# Designing a minibinder against Conserved protein

The target is Conserved protein, possibly a single domain of it: MNTVEKLLALDAGRLEMPNKEVTLKLGKLGGAKVTFLCKAVSPEKMAKIQDNLIEISKKGNIQGTNMGKNKVLTVMEGCSDTFRNKDLLEHFNAPTPKELINKLLLAGEIDELYNTINELNGYEQDEEEEEEIKNL

Starting binder: MDEEEKKQIEAFKQILQEVKNDKHMLKVVERNIDSWIRETEKEIRDLENSGDGDDEEIKELKKQVKIYRKQLKMIEKAIKKREKRKRRRRR

All structures and binding effects described here are computed predictions, and none has been measured.

## p.Asp22Gln

How does p.Asp22Gln compare with the starting binder in affinity for the target?

Prediction: It outperforms the start and becomes the incumbent, the design to beat. In the loop after the binder's first helix, Asp22 only grazes the target's Tyr114, whereas Gln22 hydrogen-bonds to it. The longer, neutral side chain probably reaches this partner more easily.

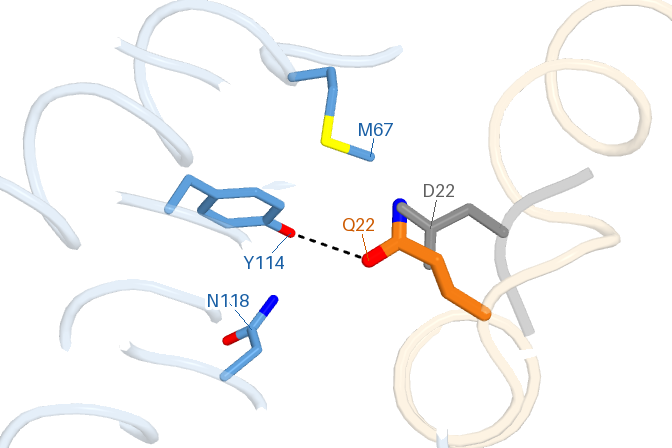
The p.Asp22Gln change near target Met67, Tyr114 and Asn118, with the old side chain gray, the new one orange and target residues blue. Each close-up shows one of several predicted models, with close polar atoms joined by dashes; the discussion ignores those that don't recur across predictions.

## p.Arg31Phe

Does p.Arg31Phe strengthen, weaken or preserve binding?

Prediction: Preserves it, by this estimate, so the incumbent stays. Neither arginine nor phenylalanine at this second-helix position keeps steady contact with the target, which suggests the ring has no surface to cover.

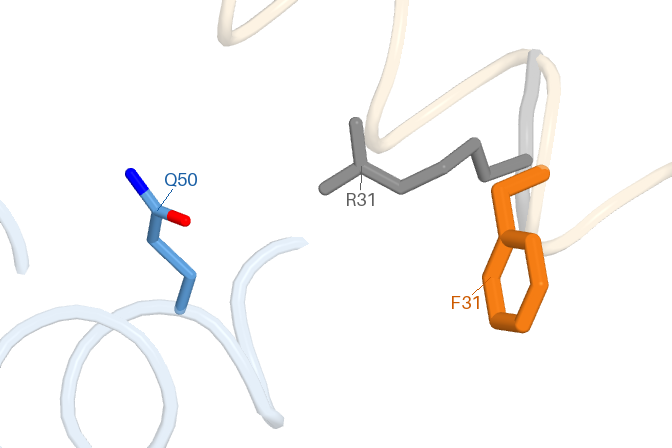
The p.Arg31Phe change with target Gln50.

## p.Arg85Lys

Would I regret ordering p.Arg85Lys?

Prediction: Not really; expected binding is about the same, and the incumbent stands. Arg85, in the binder's third helix, forms a salt bridge with target Glu128 that lysine loses. Binder Arg82 gains one with target Asp126, perhaps compensating.

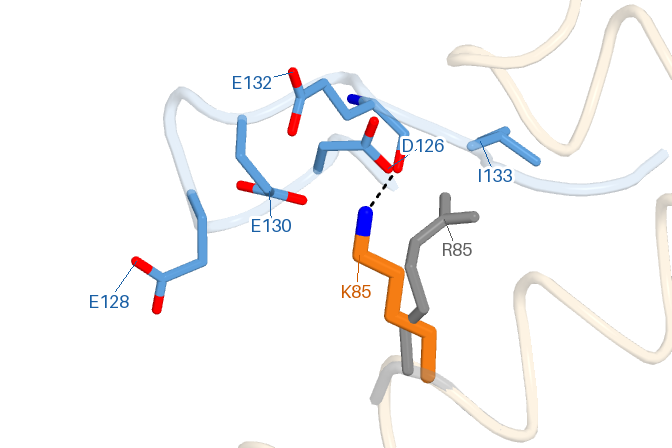
The p.Arg85Lys change with target Asp126, Glu128, Glu130, Glu132 and Ile133.

## p.Val29Phe

Does p.Val29Phe undermine what the incumbent does well?

Prediction: No, it builds on it, and this mutant takes over, retaining Gln22. Val29, in the binder's second helix, rests against target Ile54. Phenylalanine keeps that contact and also reaches target Thr65, while binder Ile15 shifts from Thr65 to Ile62. The large ring plausibly fills space over these target strands that valine leaves open.

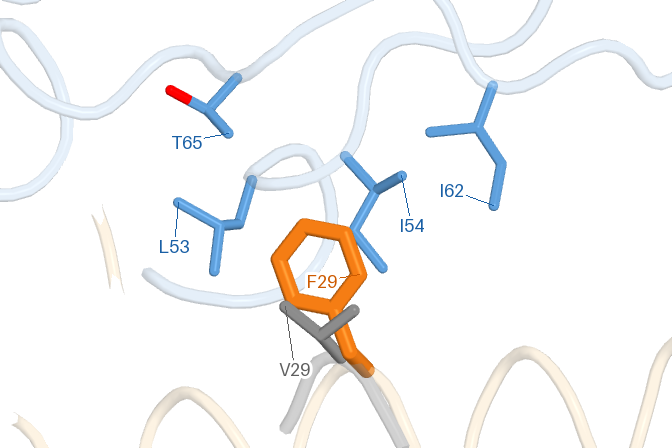
The p.Val29Phe change with target Leu53, Ile54, Ile62 and Thr65.

## p.Arg89Lys

How does p.Arg89Lys compare with the incumbent in affinity?

Prediction: It matches closely and is not adopted. Near the end of the binder's third helix, arginine skims target Glu127 and Glu128, and lysine skims Glu127 and Glu131. Both offer a positive charge to this acidic stretch, with only glancing contact.

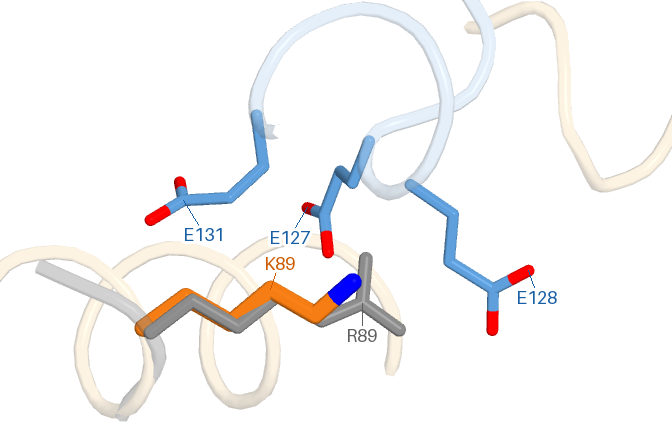
The p.Arg89Lys change with target Glu127, Glu128 and Glu131.

## p.Asn21Ala

What is the best estimate for p.Asn21Ala: stronger, weaker or similar binding?

Prediction: Similar, so Asn21 remains. This binder loop residue brushes target Asp126 and Glu128, and alanine brushes only Asp126. The amide apparently contributes little that trimming it could take away.

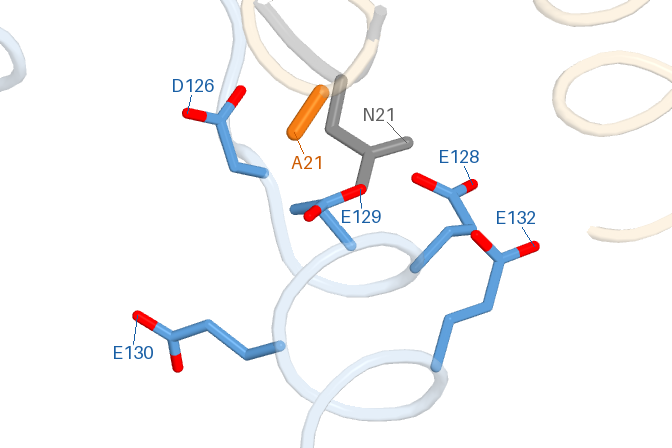
The p.Asn21Ala change with target Asp126, Glu128, Glu129, Glu130 and Glu132.

## p.Gln64Arg

Is p.Gln64Arg a mutant I would regret ordering?

Prediction: Not really; modelled binding holds level, and the incumbent stays. From the binder's third helix, Gln64 lightly touches the target's Lys59 to Asn61 loop. Arginine hydrogen-bonds to the Lys59 backbone and lies against Gly60. These added contacts bring no clear benefit, possibly because fixing a long, flexible side chain has a cost.

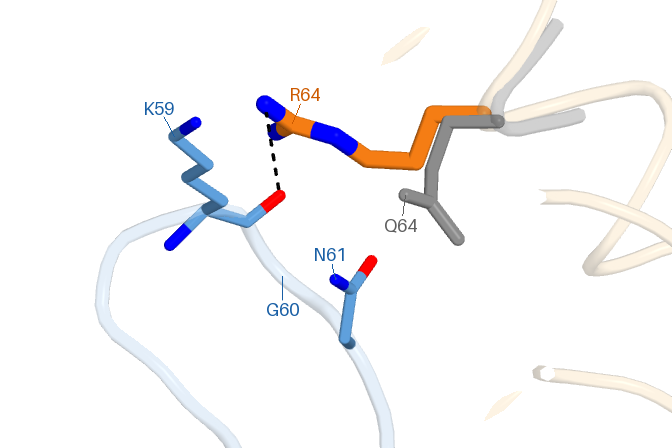
The p.Gln64Arg change with target Lys59, Gly60 and Asn61.

## p.Phe29Leu

Does p.Phe29Leu undercut the incumbent's hold on the target?

Prediction: Yes, it weakens the modelled binding, so Phe29 stays. Leucine keeps target Ile54 but loses Thr65, leaving the same contact valine makes. Binder Ile15 slips from target Ile62 back to Thr65, and binder Tyr68 no longer lies against target Gly60. With both aliphatic residues trailing phenylalanine, this site seems to need the ring's size or shape as well as hydrophobicity.

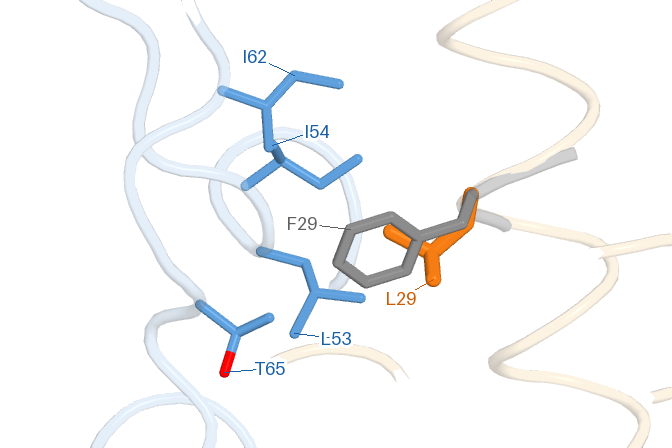
The p.Phe29Leu change with target Leu53, Ile54, Ile62 and Thr65.

## p.Met25Leu

How does the affinity of p.Met25Leu measure up to the incumbent's?

Prediction: It comes out ahead and becomes the incumbent, keeping Gln22 and Phe29. Early in the binder's second helix, methionine and leucine both nestle against target Leu53 and Met67. The new contacts appear nearby: binder Gln22 adds a hydrogen bond to target Asn118, and binder Phe29 reaches Leu53. The branched, less flexible leucine may seat its neighbours better.

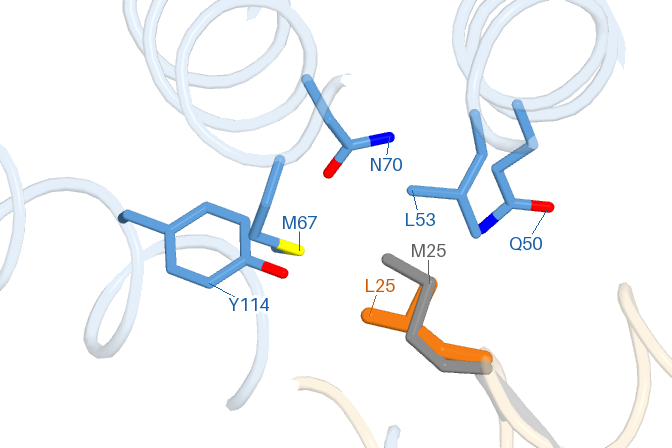
The p.Met25Leu change with target Gln50, Leu53, Met67, Asn70 and Tyr114.

## p.Asn21Ser

Is p.Asn21Ser likely to strengthen, weaken or preserve binding?

Prediction: Preserves it, by this estimate, and the change is set aside. In the incumbent's loop, Asn21 now sits against target Asp126, whereas serine meets Glu128. Trading one acidic neighbour for another seems to matter little.

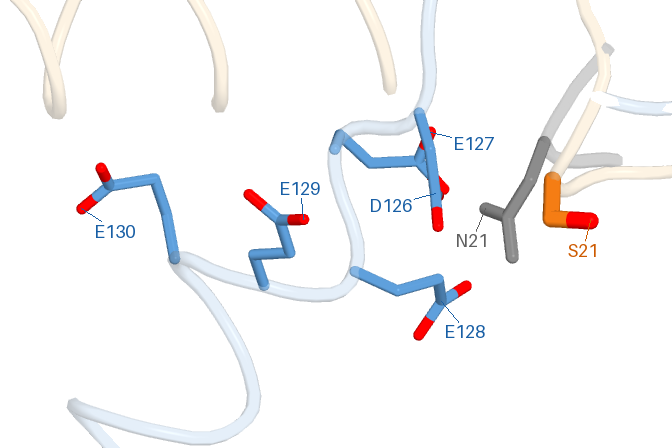
The p.Asn21Ser change with target Asp126 through Glu130.

## p.Lys86Met

Would ordering p.Lys86Met be cause for regret?

Prediction: Not really; expected binding is essentially unchanged, and Lys86 stays. This lysine in the binder's third helix contacts target Glu124 and forms a salt bridge with it. Uncharged methionine only grazes target Gln125 and Asp126. Binder Arg90 picks up the bridge to Glu124, so the basic tail may have charges to spare.

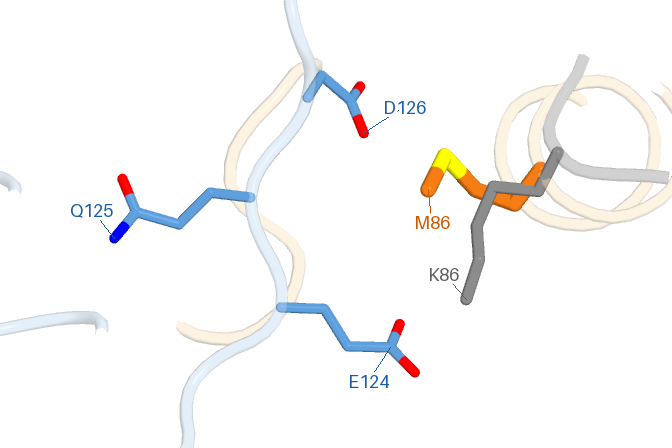
The p.Lys86Met change with target Glu124, Gln125 and Asp126.

## p.Ser35Arg

Does p.Ser35Arg undermine the incumbent's binding?

Prediction: No, it keeps pace, without displacing the incumbent. Neither side chain at this position in the binder's second helix engages the target consistently, so the added charge presumably finds no partner.

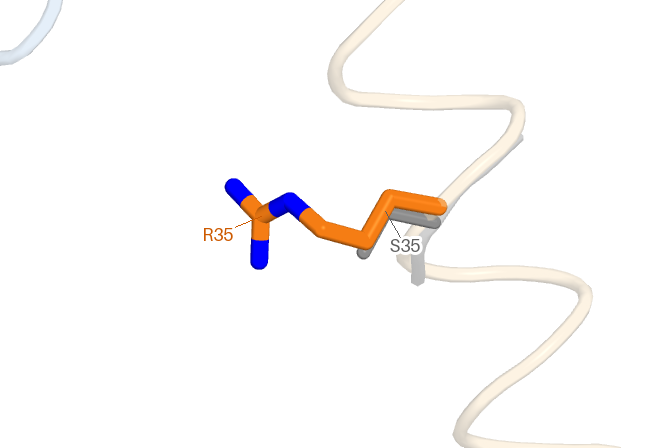
The p.Ser35Arg change, with no target residue close enough to draw.

## p.Val19Trp

How does p.Val19Trp compare with the incumbent in affinity for the target?

Prediction: It falls far short, and Val19 stays. Valine, in the binder's first helix, makes only light contact with target Thr65 and Met67. Tryptophan presses against both and against Leu53. Although binder Phe29 gains target Ile62, binder Ile15 loses Ile62 and Gln63, and binder Glu18 loses its hydrogen bond to Thr65. The bulky indole probably wedges the helix away from the target strand, costing more than its own contacts return.

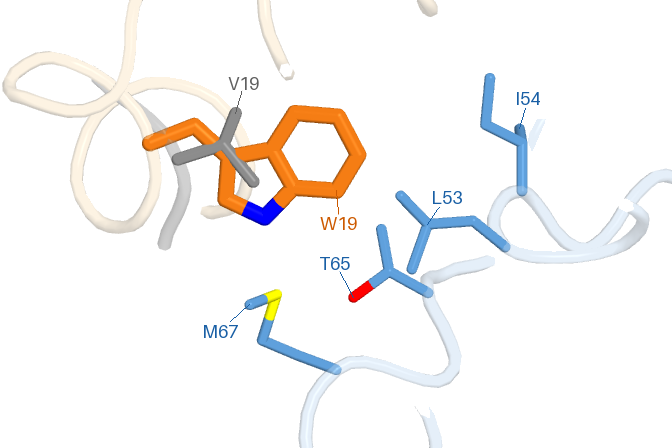
The p.Val19Trp change with target Leu53, Ile54, Thr65 and Met67.

## p.Asn21Arg

By the best estimate, does p.Asn21Arg strengthen, weaken or preserve binding?

Prediction: Preserves it, and the incumbent remains. Arginine in this binder loop keeps asparagine's contact with target Asp126 and adds a salt bridge to Glu129. Alanine, serine and arginine all perform much like asparagine, perhaps because the target's acidic stretch is too mobile and exposed to reward any one pairing.

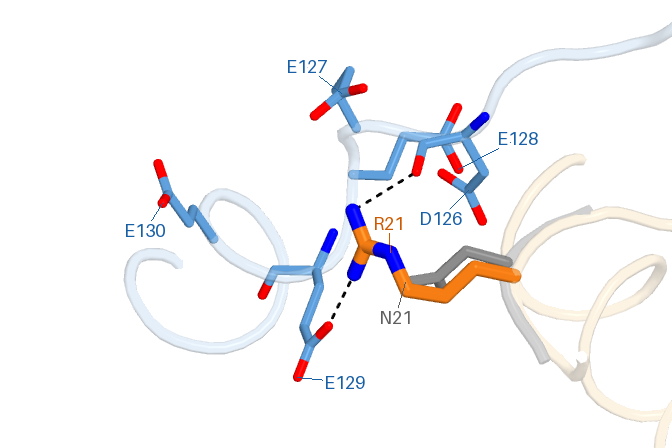
The p.Asn21Arg change with target Asp126 through Glu130.

## p.Lys73Val

Is p.Lys73Val an order I would come to regret?

Prediction: Not really; computed binding hardly moves, and the change is not kept. Neither lysine nor valine here in the binder's third helix makes lasting contact with the target, so removing the charge breaks no interface pairing.

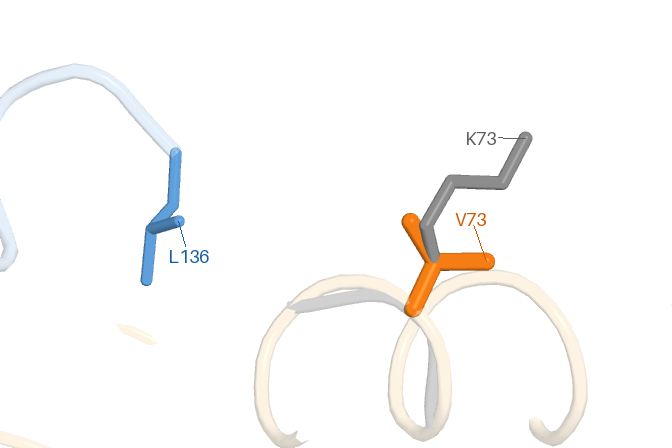
The p.Lys73Val change with target Leu136.

## p.Met74Leu

Does p.Met74Leu erode what the incumbent achieves?

Prediction: No, it keeps pace, and the incumbent stands. Both residues at this third-helix position lack steady target contact. The same swap helps at binder position 25, probably because that site lies within the hydrophobic interface.

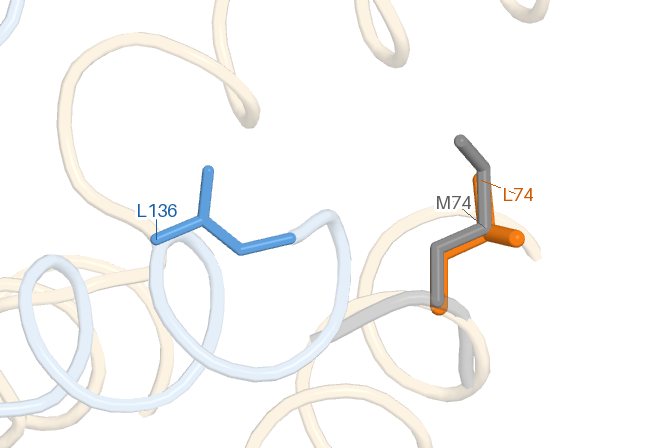
The p.Met74Leu change with target Leu136.

## The best design and what the target wants

The best design carries p.Asp22Gln, p.Met25Leu and p.Val29Phe. It is predicted to bind far better than the start, and its interface is modelled with confidence.

Final binder: MDEEEKKQIEAFKQILQEVKNQKHLLKVFERNIDSWIRETEKEIRDLENSGDGDDEEIKELKKQVKIYRKQLKMIEKAIKKREKRKRRRRR

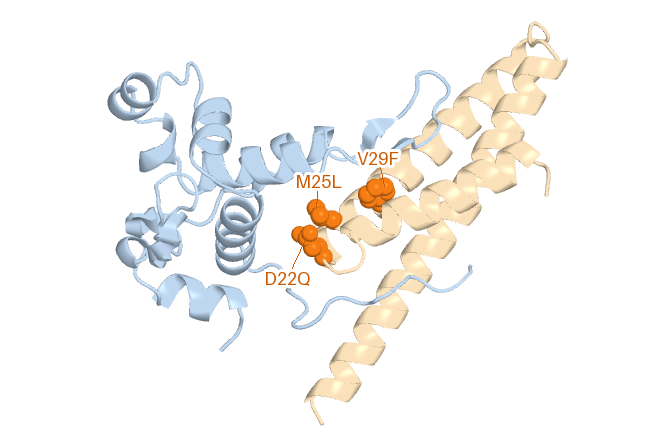
The whole final complex, with the target pale blue, the binder pale orange and side chains that differ from the start as orange spheres.

The predictions favor close hydrophobic coverage of target Leu53, Ile54, Ile56, Ile62 and Met67. On the binder, that means leucine at 25 and an aromatic phenylalanine at 29. Binder Phe12, Ile15, Val28, Ile33 and Trp36 complete this surface, though their individual contributions are untested.

Around it, the predictions favor glutamine at binder position 22, whose amide hydrogen-bonds to target Tyr114 and Asn118. Binder Gln8, Glu18 and Tyr68 supply further hydrogen bonds, to target Asn61, Thr65 and the Gly60 backbone respectively.

The binder's basic tail complements target Glu124, Asp126 and Glu127, but single changes at binder positions 85, 86 and 89 have little predicted effect. The same holds at 21 and 64, and at 31, 35, 73 and 74, which lack steady target contact. The predictions argue against shrinking binder Phe29 and, most strongly, against tryptophan at 19, where a small side chain appears to let the first helix stay close to the target.